A protein surface that mixes exposed hydrocarbon with amides and charges poses a double problem: a binder must cover the greasy patches while leaving the polar groups either a partner or access to water. The site considered here, on a dinitrogenase iron-molybdenum cofactor biosynthesis domain-containing protein from Mariniphaga sp., is such a surface. All structures and binding effects below are predictions from modelled interfaces, not measurements.

The target sequence is MKKIAIPVIEGKLSQYFGQCSHYLIYEIEGDEIVKTELEIPVSYDLSEIPEWAAKQGITDIITYKIDQQIISKFINNKINLFIGVPFDTPQNLIDDYLNGRLISDEKIIKEITELVK

The starting design, a 73-residue minibinder, is NKEIEREAKEFTDAKFEEFPELKKLKDPEEAKREYEETVKNFLEMLFDSQERGDKNAPNFIKVMDLVIQEILQ

This is the structural model for those sequences.
């Protein structure tokens, strides 16, 4: 089973992780969405979100940009990250995920790395 | 698993040679151990994804560059 969380603002993927009104959580068995849930952020402290996500059974996060300081926390909770995906509706993003078309954007990852240097 | 642990150590050693600034950290040995554990966890996710035939295998090397930059901050 996979549980995919997408941070959403105004009906689309949030541009920065944590700047969202809610998460849409898709539960997937095989190639089918078996449940969709809406969750309000549990904390304004983003450092607490990876552990919360692990307790929810979330296996993957789909985002555009993300603060570097929380990436290791997601990895250490064994939560996969998709970084730099297109700004799109959650429905289109989860469809791309189901069909193996969702890929992290190497250019966006490099931009994040370059900004911090 | 022992192979993943070995690969995590080798990757971590190479990265710490690439970034000599890491030796100037307050506790560079602790930072190295924490990074190695993160590498190990990422490799475990990648291995599990490949064994299950997941269409969306984790992207290892680019994501781990972001973790190094996190430590340097």
């Amino acid at each position: 089973m996979k549980k995919i969380a997408i941070p959403v603002i105004e009906g689309k993927l949030s541009q920065y992780f944590g700047q969202c009104s809610h998460y849409l959580i898709y539960e997937i068995e095989g190639d089918e969405i078996v449940k969709t849930e809406l969750e309000i952020p549990v904390s304004y402290d983003l450092s607490e979100i990876p552990e919360w996500a692990a307790k929810q059974g979330i296996t993957d996060i789909i985002t555009y940009k993300i603060d570097q300081q929380i990436i290791s926390k997601f990895i250490n909770n064994k939560i996969n990250l998709f970084i730099g995906v297109p700004f799109d509706t959650p429905q289109n993003l989860i469809d791309d995920y189901l069909n193996g078309r969702l890929i992290s954007d190497e250019k966006i990852i490099k931009e994040i790395t370059e900004l911090v240097k | 698993n022992k192979e993943i642990e070995r690969e995590a150590k080798e990757f971590t050693d190479a990265k710490f040679e690439e970034f000599p600034e890491l030796k100037k950290l307050k506790d560079p040995e602790e930072a190295k151990r924490e990074y190695e554990e993160t590498v190990k966890n990422f490799l475990e996710m990648l291995f599990d994804s490949q064994e299950r035939g997941d269409k969306n295998a984790p992207n290892f090397i680019k994501v781990m560059d972001l973790v190094i930059q996190e430590i340097l901050q």

The binder's helix 3 lies across the target's I75, N76 and K78. The following loop reaches the target's K2, D31, F82 and Y97, and helix 4 meets its Q68, S72, I109 and I112. Each round edits the template, meaning the best binder so far.

Round 1 makes D54→Y/E70→Q, and the predicted effect on binding, judged against the template, is neutral. In the loop, Y54 gives up the salt bridge to target K2, and neighbouring K55 loses its own to target D31. In helix 4, Q70 still touches target Q68 but no longer meets Q69 or hydrogen-bonds to S72. These polar links seem dispensable here, unless the edits offset each other. The template stands.

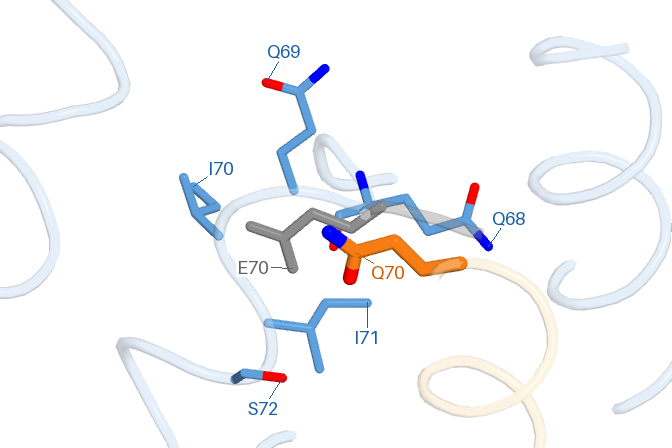
E70→Q beside target Q68, Q69, I70, I71 and S72, with the old side chain gray, the new one orange and target residues blue. Only one of the repeated predictions is pictured each time, with dashes for its possible hydrogen bonds; the text goes by what most predictions agree on, which may be fewer bonds.

Round 2 puts I68→V in helix 4: likely a far poorer binder, with no reliable docking position. The binder's I68 has no lasting target contact, so the interface does not explain this. The missing carbon may support the binder's own fold.

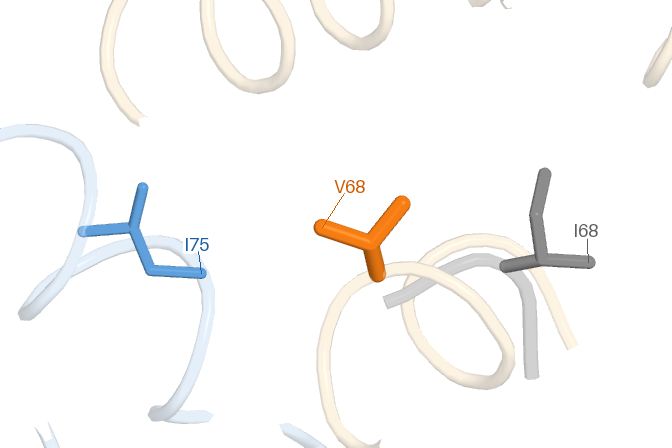
I68→V laid onto the earlier pose, near target I75.

In round 3, E37→Q/Q73→K is expected to leave the binder much weaker, and the model cannot place it with confidence. E37, in helix 3, only grazes target N76, whereas terminal Q73 hydrogen-bonds to target Q68 and touches V116. Both edits make the binder more positive, and their effects cannot be separated.

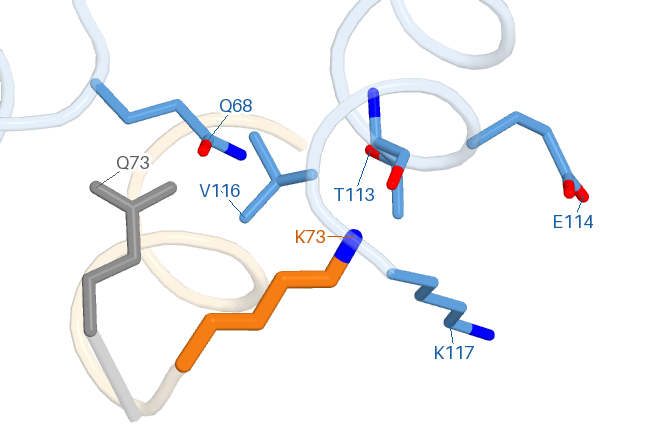
Q73→K laid onto the earlier pose, with target Q68, T113, E114, V116 and K117.

Round 4 tries F42→I/D54→S, and the predicted effect is a large reduction in binding, with no dependable pose. The ring of F42, in helix 3, rests against target I75, and a smaller, β-branched isoleucine may not reach as far. Serine cannot keep the salt bridge to target K2, but round 1 tolerated that loss, so suspicion falls on position 42.

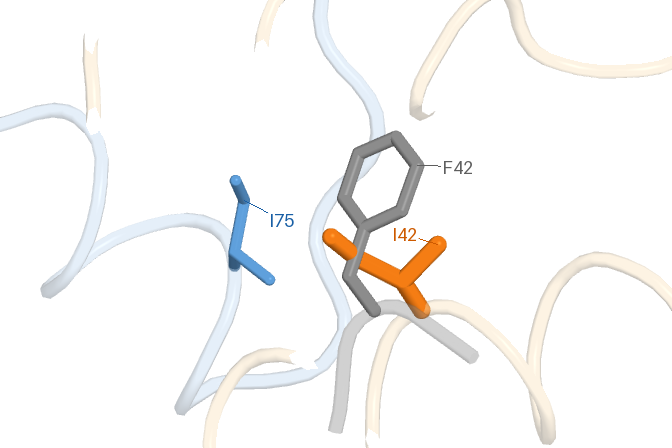
F42→I beside target I75.

Round 5 places K24→E in helix 2: likely a poorer binder than the template. Neither side chain holds on to the target. Elsewhere, binder T38 and P58 leave target S72 and N80, while binder N59 gains backbone hydrogen bonds to target L81 and S104. Why a remote charge reversal does this is unclear.

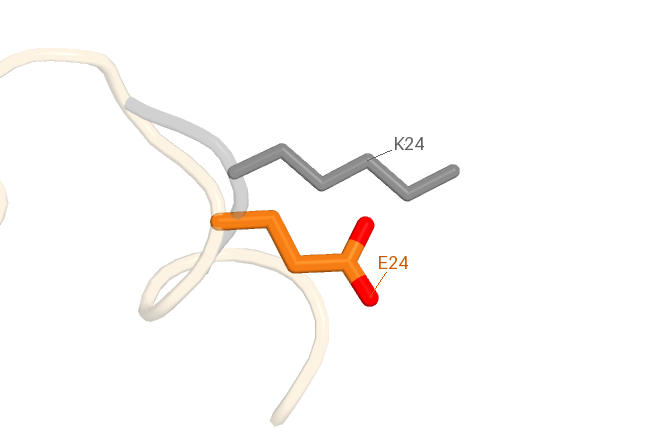
K24→E, with no target residue close enough to draw.

In round 6, N41→E/P58→Q is expected to leave binding much weaker, and the docking becomes uncertain. N41, in helix 3, fits against target I75, N76 and K78 and hydrogen-bonds to N76, while P58 in the loop touches target N80. Trading a compact amide for a longer acid could be costly, as could freeing the backbone that proline restrains.

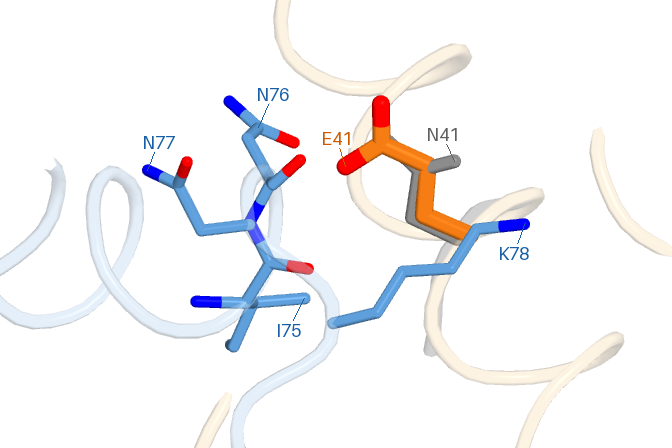
N41→E laid onto the earlier pose, with target I75, N76, N77 and K78.

Round 7 tests F42→L/D54→S, and the computed effect on binding is a reduction. L42 only brushes target I75, and the salt bridges from binder positions 54 and 55 disappear. This variant differs from round 4 only at position 42, so leucine is predicted to serve better there than isoleucine. Both probably cover the target's I75 less well than phenylalanine.

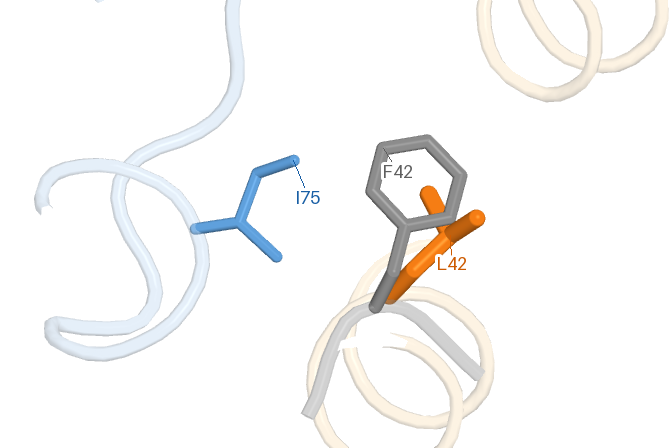
F42→L beside target I75.

Round 8 introduces E70→D: likely a far poorer binder, for which no convincing pose emerges. E70 lies along target Q68 and Q69 and hydrogen-bonds to S72. Aspartate keeps the charge but is a methylene shorter and less suited to a helix. Since the glutamine of round 1 was tolerated, length seems to matter more than charge.

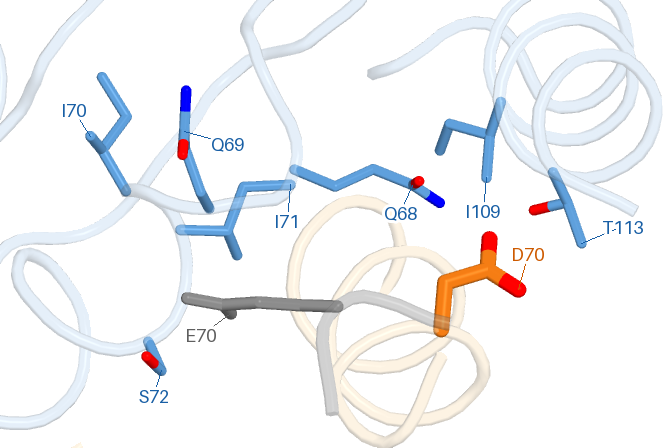
E70→D laid onto the earlier pose, with target Q68 to S72, I109 and T113.

In round 9, A57→L is predicted to leave the binder stronger. The loop alanine makes no lasting target contact, but leucine reaches target I109, plausibly burying exposed hydrocarbon. The pose also shifts: binder E7, N56 and P58 gain target L115, L102 and F82, respectively, while binder K62 and L66 release I109. This design becomes the template.

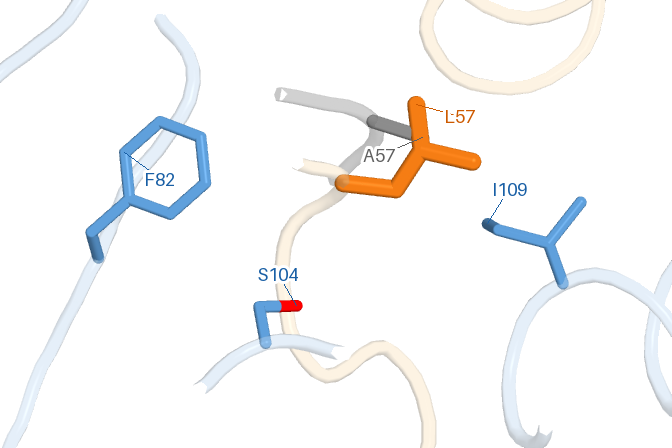
A57→L with target F82, S104 and I109, the old binder laid onto the new pose.

Round 10 makes Q69→L in helix 4, and the predicted effect against the new template is neutral. The glutamine only skims target Q68, whereas leucine settles against target V116. Binder K62 and L66 gain target I109 and I112, but L57 and E7 lose their partners, so the changes may cancel. The edit is not kept.

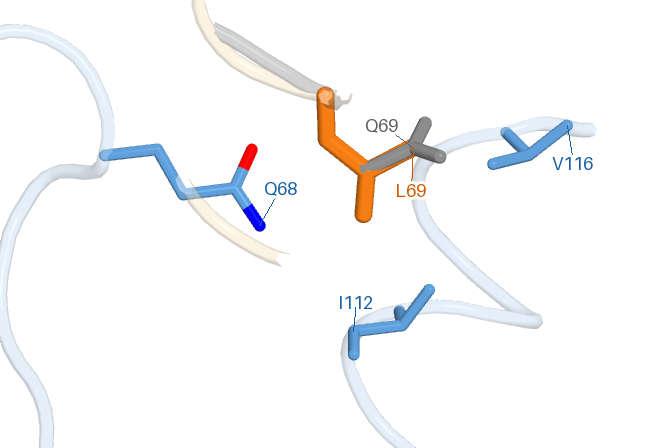
Q69→L with target Q68, I112 and V116, the old binder laid onto the new pose.

Round 11 puts M45→Y/L46→Y in helix 3: likely a far poorer binder. M45 spreads over target I75, K78, I79 and N80, and L46 touches target I112. In a shifted pose, Y45 instead hydrogen-bonds to target K2 and D60, and Y46 meets N80. The rings seem too bulky together, and binder N41 slips off target I75.

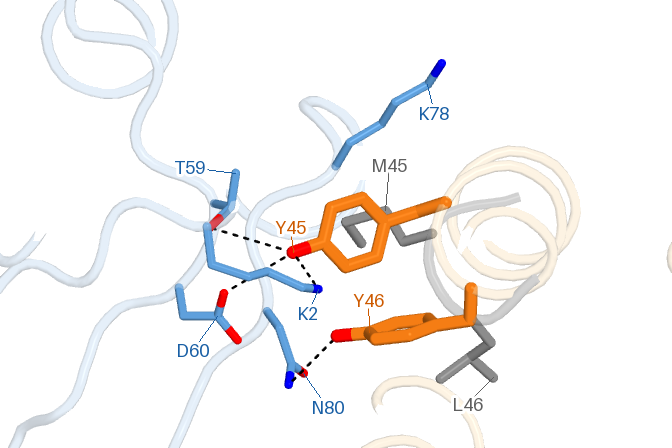
M45→Y/L46→Y with target K2, T59, D60, K78 and N80, the old binder laid onto the new pose.

In round 12, L46→I/K55→L is expected to leave binding much weaker. I46 loses target I112, and leucine cannot replace the lysine's salt bridge to target D31 or its hydrogen bond to the L98 backbone. The pose moves, also parting binder D54 from target K2. Either the altered branching or the lost amine could be responsible.

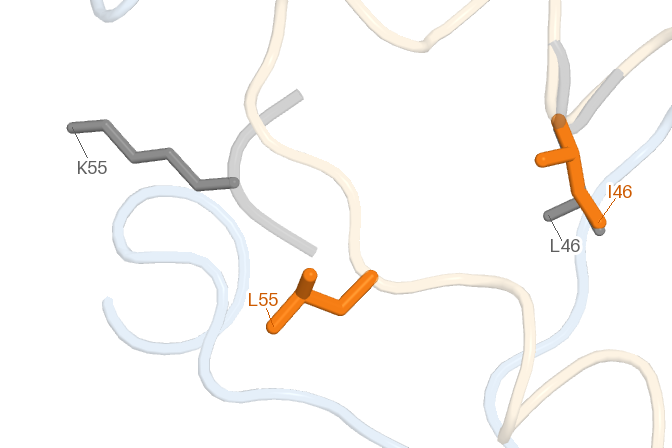
K55→L/L46→I, the old binder laid onto the new pose, with no target residue close enough to draw.

Round 13 tries L43→Y/R52→P, both in helix 3, and the computed effect is a large reduction in binding. L43 touches target I112 and R52 sits near the like charge of target K2, but neither replacement engages the target. Binder N41 and F42 lose target I75 as the pose changes. Any relief of repulsion is presumably outweighed by tyrosine's bulk or proline's disruption of the helix.

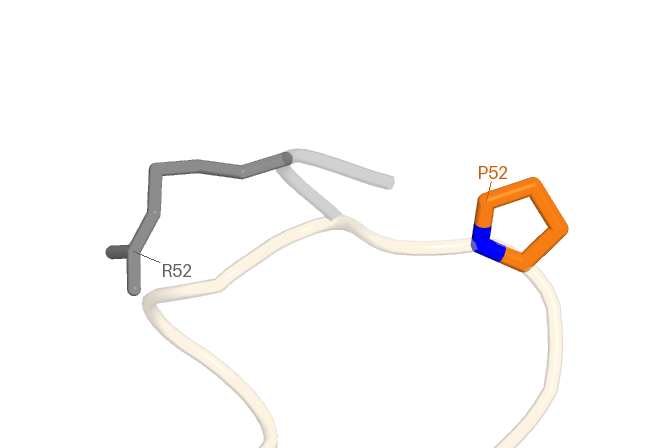
R52→P, the old binder laid onto the new pose, with no target residue close enough to draw.

Round 14 places P58→D in the loop: likely a poorer binder than the template. Proline sits against target N80 and F82, whereas aspartate finds no partner. The binder shifts, losing the D54 and K55 salt bridges while its N59 hydrogen-bonds to target L81 and S104. A rigid, nonpolar ring apparently suits this spot better than a flexible polar residue.

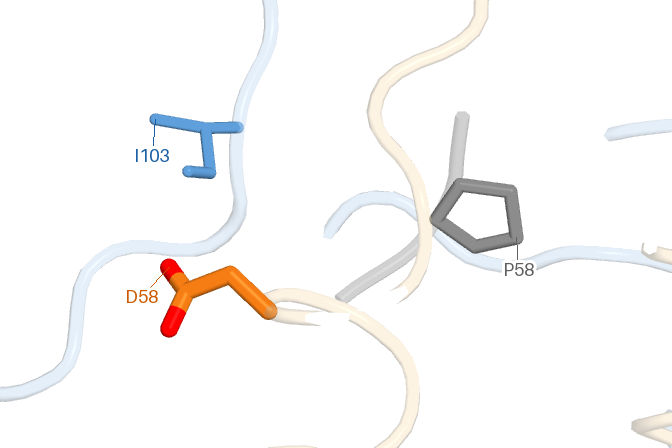
P58→D near target I103, the old binder laid onto the new pose.

In round 15, N41→L is predicted to leave the binder much weaker, with no trustworthy pose. Leucine is close to asparagine in size but cannot hydrogen-bond to target N76. Together with round 6, this suggests that the position needs both the short reach and the polarity of its amide.

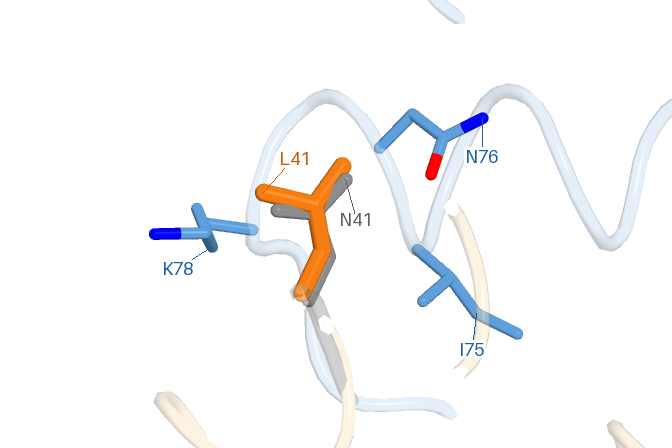
N41→L laid onto the earlier pose, with target I75, N76 and K78.

Round 16 makes M45→I/I61→M, and the predicted effect on binding is an improvement. I45 keeps target K78 and N80 but releases I75 and I79, and M61, in helix 4, drops the contact with target I108. Binder V63, L66 and V67 gain target I75, I112 and S72, respectively, although L57 leaves I109. Helix 4 may be seating better, but neither edit can be credited alone. Both enter the template.

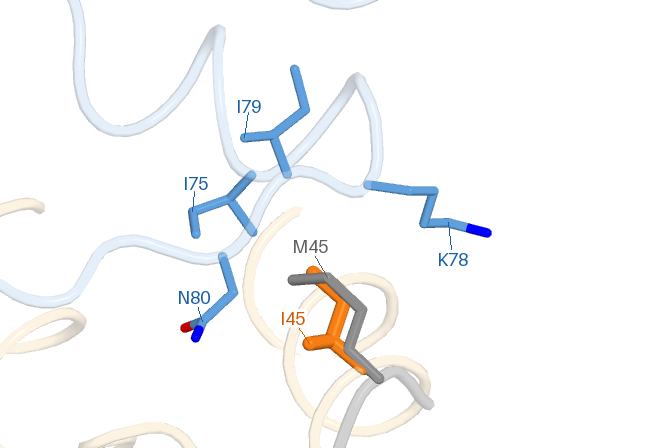
M45→I with target I75, K78, I79 and N80, the old binder laid onto the new pose.

Round 17 tests I45→V/E70→D: likely a far poorer binder than this template. V45 retains target K78 and N80. D70 still touches target Q68 and Q69 but loses the hydrogen bonds to the side chain and backbone of S72. Given round 8, the shortened acid is the likelier cause, and neither edit is kept.

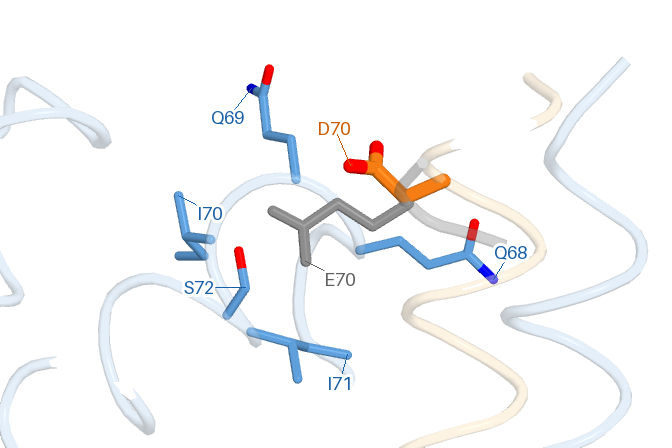
E70→D beside target Q68, Q69, I70, I71 and S72.

The best design is therefore that of round 16, carrying M45→I/A57→L/I61→M. Its interface is modelled with confidence, and it is predicted to bind far better than the start.

Its sequence is NKEIEREAKEFTDAKFEEFPELKKLKDPEEAKREYEETVKNFLEILFDSQERGDKNLPNFMKVMDLVIQEILQ

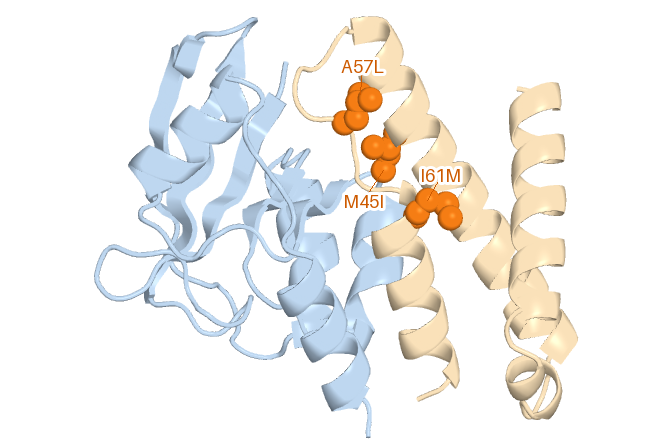
The final complex, with the target pale blue, the binder pale orange and side chains that differ from the start as orange spheres.

For this target, the predictions favor nonpolar cover surrounded by polar groups of the proper length. Binder F42 and V63 cover target I75, while binder L66 and V67 meet target I71, with L66 extending to I109 and I112. Position 41 needs a small amide facing target N76, position 45 suits an aliphatic chain beside target K78 and N80, and position 70 favors glutamate's length near target S72. The loop does best with proline at 58 and leucine at 57, although that leucine's direct contact does not persist. Salt bridges from binder E44, D54 and K55 to target K78, K2 and D31 line the edge, but at least the latter two appear negotiable. The predictions argue against shortening positions 68 or 70, shrinking F42, crowding helix 3 with tyrosines, and assuming that a residue outside the interface is free to change.